The target is an EthD family reductase from Actinomycetes.

Target sequence: MPKIIAMFKFRDDKPYEECREHWKTVHSEVVTRSLPECRRYIQNVGVRVRSKAWEYDGVAELWFDDMDAIRRSFEGSRADELRADELNFADMSSSTWMIVNENEVFPGPGTAGTSA

Starting binder sequence: MTDIEILTEAVAATVELMKAGEFDRAEEYARAKAEVLQDHKGAFRQGIKMKFFFRILDGDDETYERMMAVVRAIQ

The predicted pose of the binder on its target:
């Protein structure tokens, strides 16, 4: 099962909490309706630590059944709303992504079907 | 026309040129549109990549490099 990992910084011209809240609430609804073939969606926010600034603010993980599901999801117009909404919270110049296959070395507690 | 509508059209038009094999034309078009989309250049690059790169995931390295030349023209 392939996964897209996407990494980005929040916009620096908006308060951090505003970008974070938009991503958590508004954008999660946009993803849900824009990507009906996405099997699992997890939003990861960098832990705030006193002496460290992370390279990214957010890391999204999106699971699909196969490469064709990814192609169908992003090739057409359905992803246009998704891309447009990213402008409300993300600095798209900082954005990068990759398609990965997981290698589970050790099973974690509740790894199968668990949402984070 | 809003910036979002201009962005959506620019992505679609660039992708259609590349699908037609007109990569040089796509590069010229993308460069011109980047001047209009100053605040959305990142979204423009990512939109092209998301729509076109996934199309060629089964692996034509030359076509990938032609796409990346178009993406890099967005300054």
């Amino acid at each position: 099962m392939p996964k897209i990992i996407a990494m980005f910084k929040f916009r620096d011209d908006k308060p951090y909490e505003e970008c974070r809240e938009h991503w958590k609430t508004v954008h999660s609804e946009v993803v849900t309706r824009s990507l009906p073939e996405c099997r699992r969606y997890i939003q990861n926010v960098g832990v705030r630590v006193r002496s460290k600034a992370w390279e990214y603010d957010g890391v999204a993980e999106l699971w699909f059944d196969d490469m064709d599901a990814i192609r169908r999801s992003f090739e057409g117009s359905r992803a246009d709303e998704l891309r447009a909404d990213e402008l409300n919270f993300a600095d798209m110049s900082s954005s990068t992504w990759m398609i990965v296959n997981e290698n589970e070395v050790f099973p974690g507690p509740g790894t199968a079907g668990t949402s984070a | 026309m809003t910036d979002i509508e201009i962005l959506t059209e620019a992505v679609a038009a660039t992708v259609e040129l590349m699908k037609a094999g007109e990569f040089d034309r796509a590069e010229e078009y993308a460069r011109a549109k980047a001047e209009v989309l100053q605040d959305h250049k990142g979204a423009f690059r990512q939109g092209i990549k998301m729509k076109f790169f996934f199309r060629i995931l089964d692996g034509d390295d030359e076509t990938y490099e032609r796409m990346m030349a178009v993406v890099r023209a967005i300054q």

Every structure and binding outcome here is a computed prediction, with no experimental measurement behind it.

## Round 1: A43E

Binding to the target, given A43E, is predicted to drop relative to the parent, meaning the best design so far, which here is the starting binder. Ala43 sits on the binder's third helix, with its methyl group against the target's Leu87 and Met92. The glutamate variant cannot be placed reliably on the target, so its contacts are unknown. A long, charged side chain probably fits poorly in a spot that alanine already fills. The change is set aside.

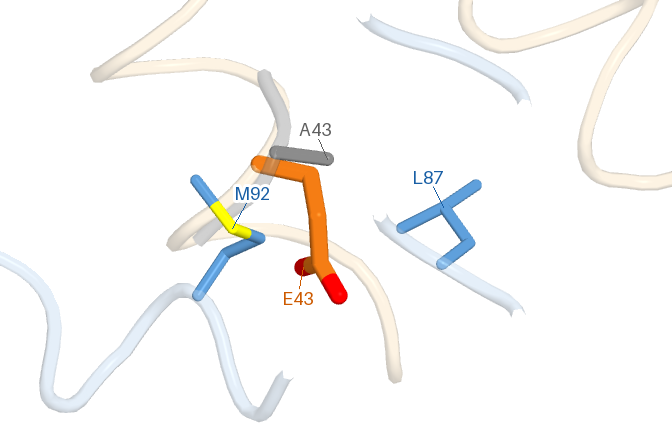
A43E beside the target's Leu87 and Met92, with the old side chain in gray, the new one in orange and target residues in blue. In every panel, a dashed line is a polar contact in that particular model; a bond that most other predictions lack is treated as absent in the text.

## Round 2: G47E

The predicted affinity with G47E marks a decline from the parent. The binder's Gly47, one turn further along the third helix, only grazes the target's Arg83. A glutamate might seem a natural partner for that arginine, but the model finds no convincing way to dock the variant. Having no side chain may be what lets the helix lie close to the target here. Glycine stays.

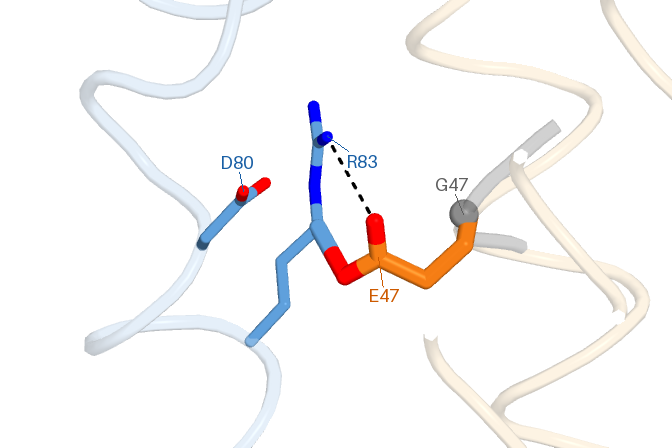
G47E with the target's Asp80 and Arg83.

## Round 3: K51S

With K51S, the binder is expected to bind the target less avidly. Lys51, also on the third helix, forms a salt bridge with the target's Asp80 and hydrogen bonds to the backbone of Glu75 and Gly76, although it lies near the like charge of Arg83. The serine variant has no dependable bound structure. Serine is short and neutral, so it presumably gives up the lysine's interactions, and any relief from the repulsion does not make up for them. The parent keeps its lysine.

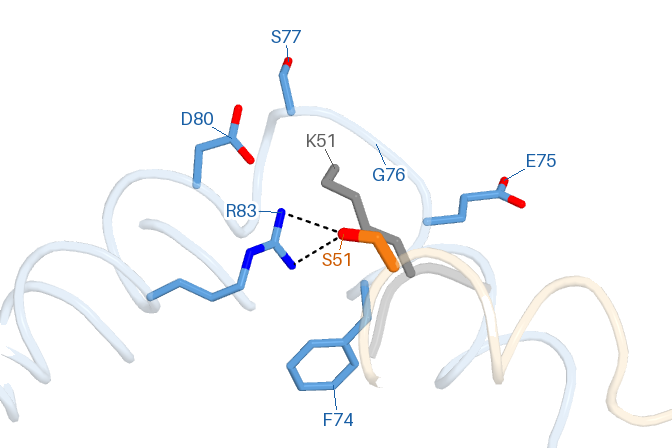
K51S with the target's Phe74 through Ser77, Asp80 and Arg83.

## Round 4: A43L

Should the binder carry A43L, its predicted affinity for the target falls. Leucine is a chemical match for the target's Leu87 and Met92, the nonpolar neighbours of the binder's Ala43, yet the placement of this variant is uncertain. Since charged and nonpolar replacements both fare worse, size is the likelier problem: a larger side chain may hold the helix away from the target. The change is not kept.

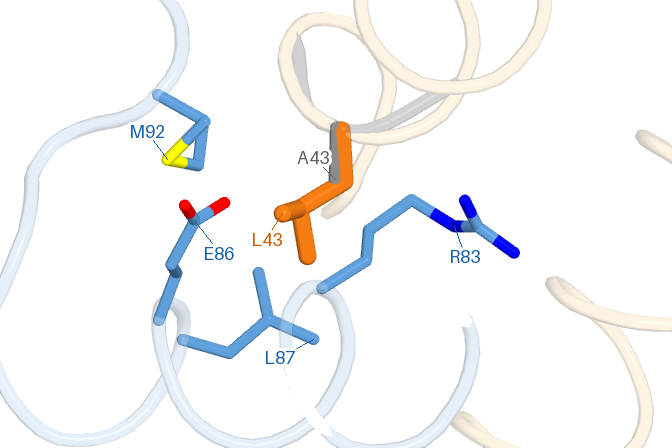
A43L laid onto the parent's pose, with the target's Arg83, Glu86, Leu87 and Met92.

## Round 5: F54W

Taken alone, the F54W variant is predicted to bind about as tightly as the parent. Phe54, further along the binder's third helix, rests against the target's Arg71. The larger tryptophan keeps that contact and also reaches Ile70, Phe74, Glu75 and Ile99. Elsewhere, the binder's Gln46 stops packing against the target's Ser95, and Lys51 loses its hydrogen bond to the Glu75 backbone. The site evidently has room for a bigger ring, but these losses may cancel what it adds. Phenylalanine is retained.

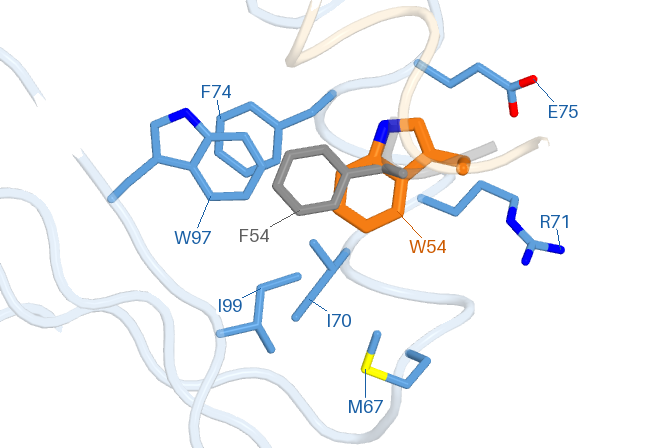
F54W among the target's Met67, Ile70, Arg71, Phe74, Glu75, Trp97 and Ile99.

## Round 6: A43V

Given A43V, computed binding to the target drops. Valine is a modest step up from the alanine that the binder sets against the target's Leu87 and Met92, but even this variant yields no trustworthy complex. Valine branches right next to the backbone, which puts bulk where space seems scarce and also makes it less favorable in a helix. Either effect could contribute, and the parent is unchanged.

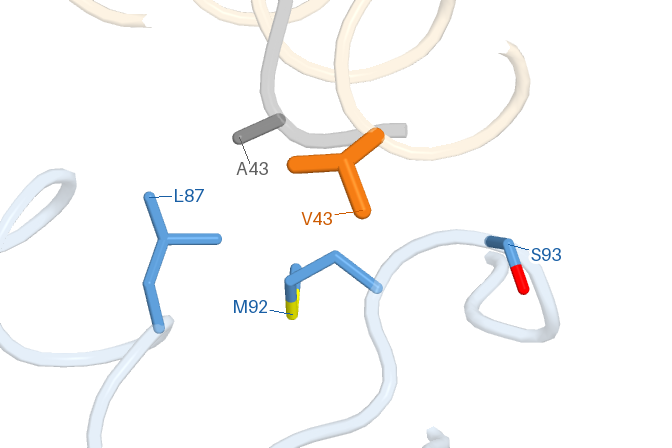
A43V with the target's Leu87, Met92 and Ser93.

## Round 7: G42H

For G42H, the affinity prediction is a decline from the parent. Gly42 lies early in the binder's third helix and just brushes the target's Met92 and Ser93. With histidine there, the model cannot settle on how the binder sits. The light contact of a glycine need not mean there is room to spare, and an imidazole ring may crowd this stretch of the target. The change is dropped.

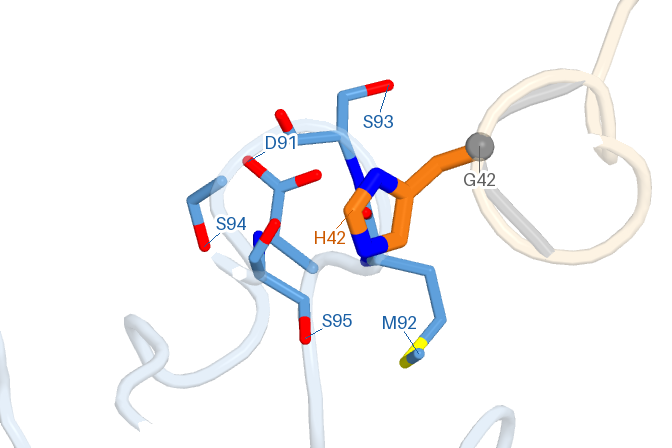
G42H laid onto the parent's pose, with the target's Asp91 through Ser95.

## Round 8: K51N

With K51N, the binder may well bind less avidly, according to the prediction. Asparagine can donate hydrogen bonds, but it lacks the length and charge with which the binder's Lys51 engages the target's Asp80 and the backbone of Glu75 and Gly76. As with serine, no reliable binding geometry emerges. Together the two variants suggest that polarity alone is not enough and that this site calls for a long, positive side chain. Lys51 remains.

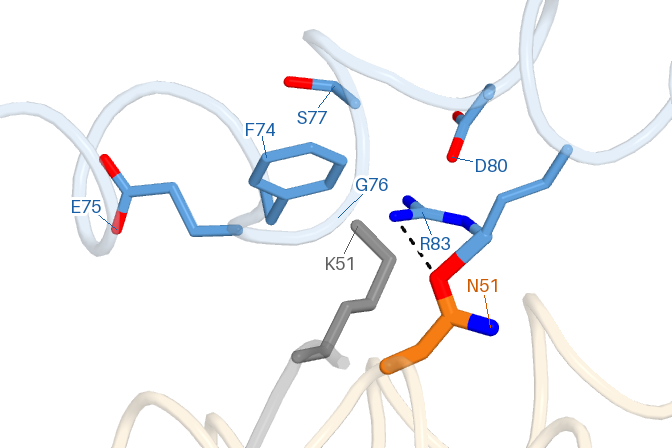
K51N with the target's Phe74 through Ser77, Asp80 and Arg83.

## Round 9: T8N

Should the binder carry T8N, its modelled affinity rises. Thr8, on the binder's first helix, lies against the target's Asp80. Asparagine preserves that contact and adds a hydrogen bond to the target's Arg83, which now also packs against the binder's Ala43. The amide reaches a little further than threonine's hydroxyl, and its oxygen is a good acceptor for arginine. It may help by holding Arg83 between the binder's first and third helices. T8N is carried forward into the new parent.

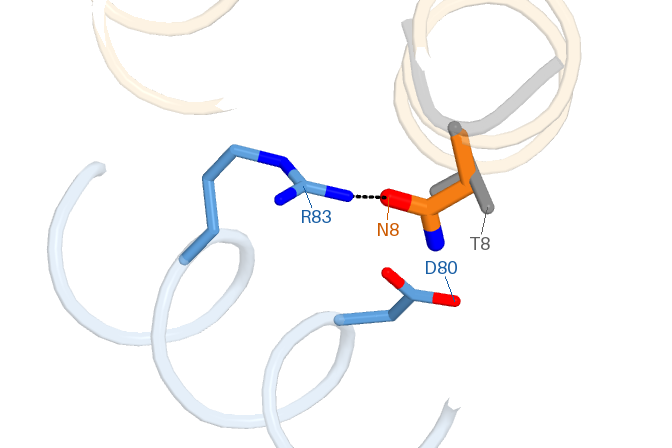
T8N with the target's Asp80 and Arg83.

## Round 10: M50R

The M50R variant is predicted to bind the target more tightly than the parent. Met50, on the binder's third helix, packs against the target's aromatic Phe74 and Trp97. Arginine keeps the Phe74 contact and forms a salt bridge with Glu86, while the packing on Trp97 falls away, as does that of the binder's Gln46 on Ser95. Arginine seems to suit a site that is both nonpolar and acidic: its long stem can stand in for methionine while its tip pairs with the carboxylate. M50R joins T8N in the parent.

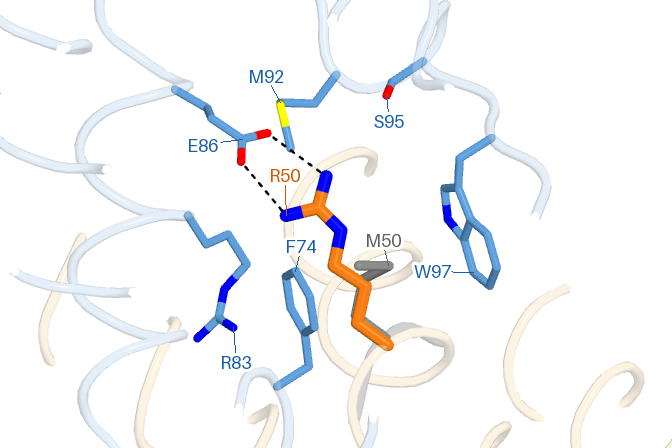
M50R with the target's Phe74, Arg83, Glu86, Met92, Ser95 and Trp97.

## Round 11: F54E

Predicted binding, given F54E, drops sharply. In the current parent, the binder's Phe54 is nestled among the target's Ile70, Arg71, Phe74, Trp97 and Ile99. Glutamate keeps only the packing against Arg71, makes no salt bridge with it, and brings its charge close to the target's Glu75. The binder's Phe53 picks up Ile70 and Ile99, and Gln46 regains Ser95, but these gains do not compensate. Since tryptophan is tolerated here, the likely need is a large ring to cover a mostly nonpolar patch. The change is discarded.

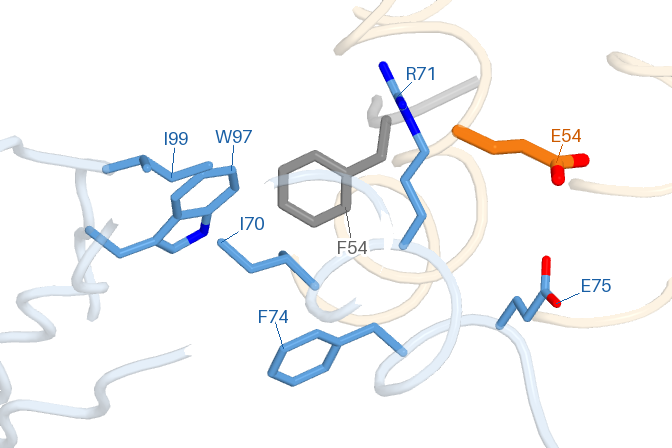
F54E with the target's Ile70, Arg71, Phe74, Glu75, Trp97 and Ile99.

## Round 12: R50A

The computed affinity with R50A shows a steep decline from the parent. Alanine removes the salt bridge from the binder's Arg50 to the target's Glu86 and only skims Phe74 and Trp97. The binder's Ala43 also loses its contact with the target's Arg83, and Lys51 again lies close to that arginine's like charge. Methionine supplies packing here and arginine supplies packing and a paired charge, whereas alanine appears too short for either. Arg50 is kept.

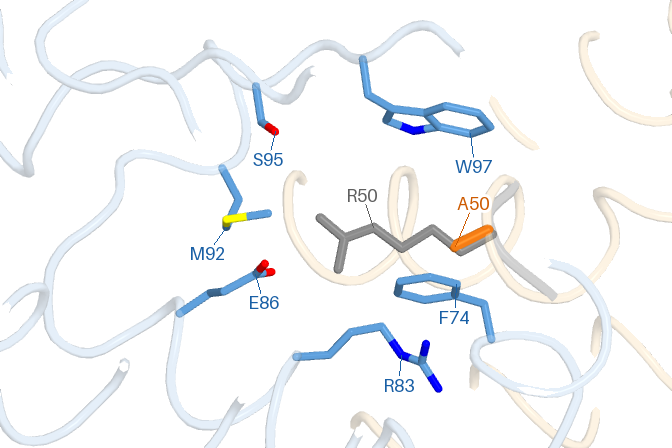
R50A with the target's Phe74, Arg83, Glu86, Met92, Ser95 and Trp97.

## Round 13: Q46N

With Q46N, the binder is expected to bind far less avidly. Gln46, on the binder's third helix, packs against the target's Met92 and hydrogen bonds to both Trp97 and the backbone of Ser95. Asparagine has the same amide on a chain one carbon shorter, and it retains only the Ser95 bond.

The effects spread. The binder's Asn8 loses its packing on the target's Asp80, Ala43 comes away from Arg83 and Leu87, and Lys51 nears the charge of Arg83, though Ile4 gains a contact with Leu87. Glutamine's length probably lets it span its partners with the rest of the binder well seated, and it stays in the parent.

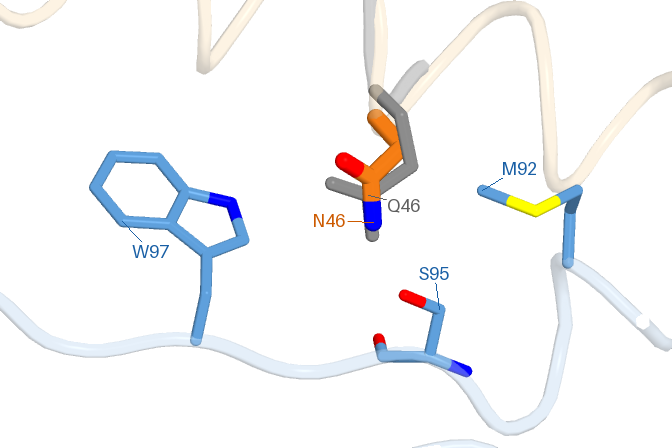
Q46N with the target's Met92, Ser95 and Trp97.

## Round 14: A43S

Should the binder carry A43S, its predicted affinity rises substantially. In the parent, the binder's Ala43 touches the target's Arg83, Leu87 and Met92. Serine gives up Met92, keeps the other contacts and adds a hydrogen bond to Arg83. Elsewhere, the binder's Lys49 gains packing on the target's Trp97 and Lys51 on Glu75, while Lys51 also comes near Arg83 and Leu57 leaves Met67.

Serine is hardly larger than alanine, so it plausibly fits where glutamate, leucine and valine do not, and its hydroxyl gives Arg83 another partner alongside Asn8. The change is tested only with T8N and M50R present, so its benefit may depend on them. A43S enters the parent.

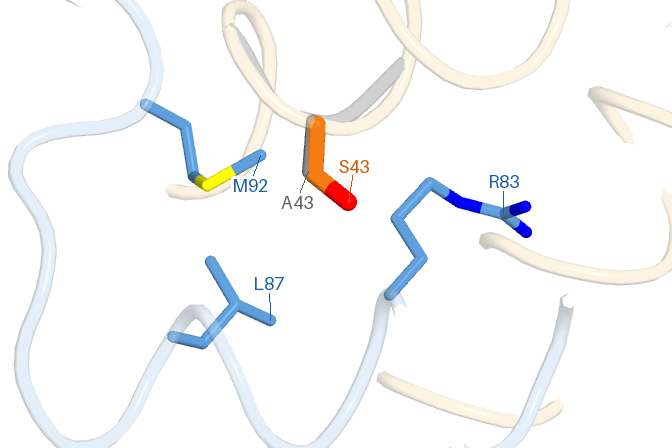
A43S with the target's Arg83, Leu87 and Met92.

## Round 15: L7F

Taken alone, L7F is predicted to make the binder hold the target much less tightly than the parent does. Leu7, on the binder's first helix, has only a glancing contact with the target's Leu87. Phenylalanine presses against Arg83, Ala84 and Leu87. The binder's Ser43 also gains a contact with the target's Met92, and Asp58 forms a salt bridge with Arg71.

However, both Asn8 and Ser43 lose their hydrogen bonds to Arg83, and Ser43 no longer packs against it. The ring seems to disturb the polar arrangement around that arginine, at a cost that the added contacts cannot repay. Leucine stays.

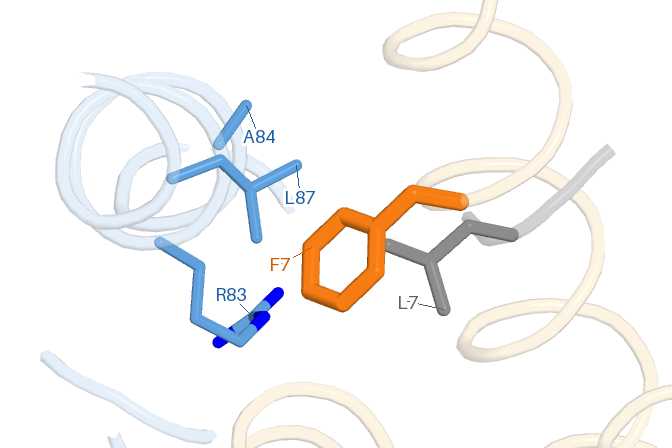
L7F with the target's Arg83, Ala84 and Leu87.

## Round 16: S43R

Given S43R, modelled binding drops steeply. The binder's Ser43 hydrogen bonds to the target's Arg83 and fits against both that residue and Leu87. The arginine variant has no credible docked arrangement. It removes the hydroxyl and would put a long, positive side chain beside another arginine, at a position that already appears cramped. The parent keeps serine.

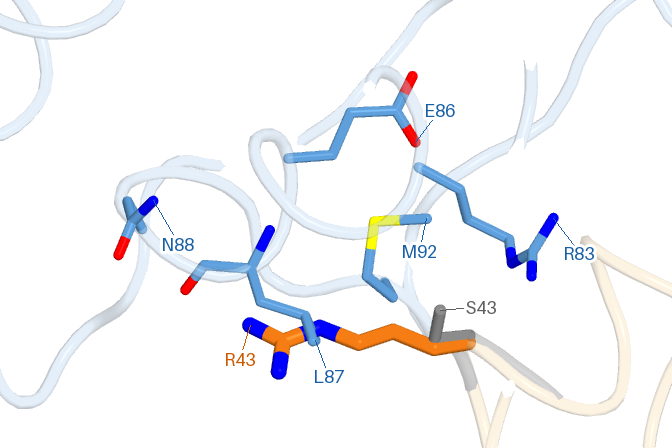
S43R laid onto the parent's pose, with the target's Arg83, Glu86, Leu87, Asn88 and Met92.

## Round 17: S43P

The predicted affinity with S43P is a large decline from the parent. Proline is compact, but it cannot reproduce the hydrogen bond from the binder's Ser43 to the target's Arg83. Its ring also adds bulk at the backbone and may distort the third helix. The model leaves the binder's position unresolved, so these explanations cannot be separated. The change is not adopted.

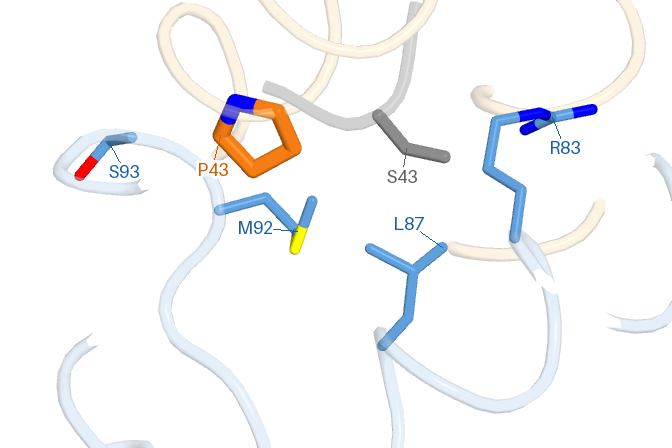
S43P with the target's Arg83, Leu87, Met92 and Ser93.

## Round 18: R50Y

With R50Y, the binder is expected to bind much less avidly. In this parent, the binder's Arg50 lies against the target's Phe74 and Trp97 and pairs with Glu86. Tyrosine might look suited to those aromatic neighbours, but no well-defined complex is obtained. It cannot form the salt bridge, and its rigid ring may fit badly where the flexible methionine and arginine are accommodated. Arginine remains.

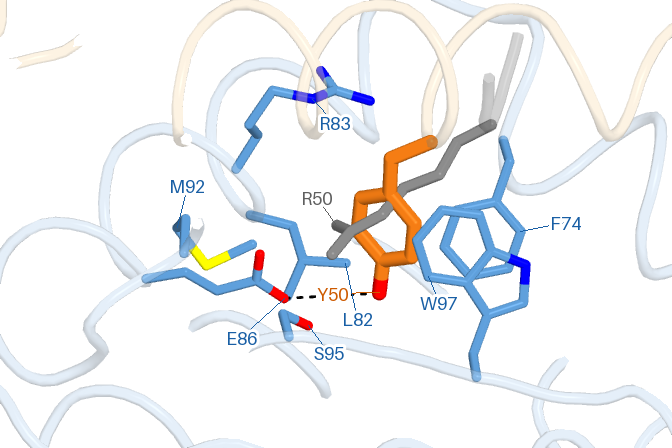
R50Y with the target's Phe74, Leu82, Arg83, Glu86, Met92, Ser95 and Trp97.

## The resulting design

The best design carries T8N, M50R and A43S. It is predicted to bind far better than the starting binder, and its interface is modelled with confidence.

Final binder sequence: MTDIEILNEAVAATVELMKAGEFDRAEEYARAKAEVLQDHKGSFRQGIKRKFFFRILDGDDETYERMMAVVRAIQ

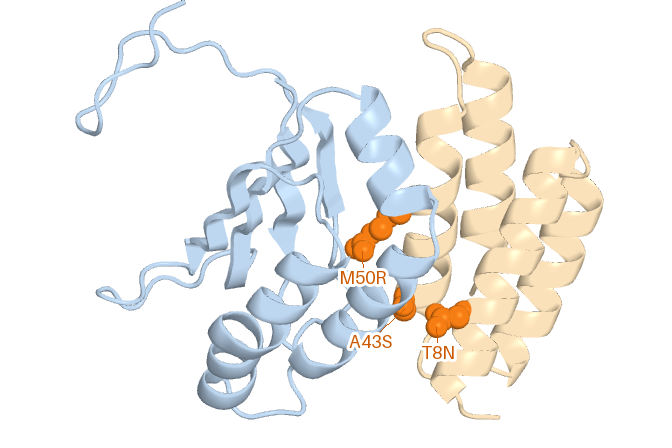
The whole final complex, with the target in pale blue, the binder in pale orange and the side chains that differ from the start as orange spheres.

## What the target wants

The predictions favor an interface carried by the binder's third helix, with support from the first. The target's Arg83 is best met by small, neutral hydrogen-bonding side chains, asparagine at binder position 8 and serine at 43, with Val11 packing against it as well. The target's acidic residues favor long, positive partners: Arg50 for Glu86, with its stem on Phe74 and Trp97, and Lys51 for Asp80 and the backbone of Glu75 and Gly76.

Position 46 favors the full length of glutamine, which links the target's Met92, Ser95 and Trp97. Position 54 favors an aromatic ring, with phenylalanine and tryptophan about equal where compared. In the final model Phe54 covers the target's Met67, Ile70, Arg71, Trp97 and Ile99. The binder's Lys49 and Phe53 also lie on Trp97, and Arg45 hydrogen bonds to Ser93, though none of these binder positions is varied.

The predictions argue against shortening the side chains at 46, 50 or 51, against tyrosine at 50 and against glutamate at 54. They also disfavor bulk where the binder comes close to the target: larger or branched residues or proline at 43, histidine or glutamate in place of Gly42 or Gly47 respectively, and phenylalanine at 7. Extra packing appears to be a poor trade when it costs the hydrogen bonds to the target's Arg83.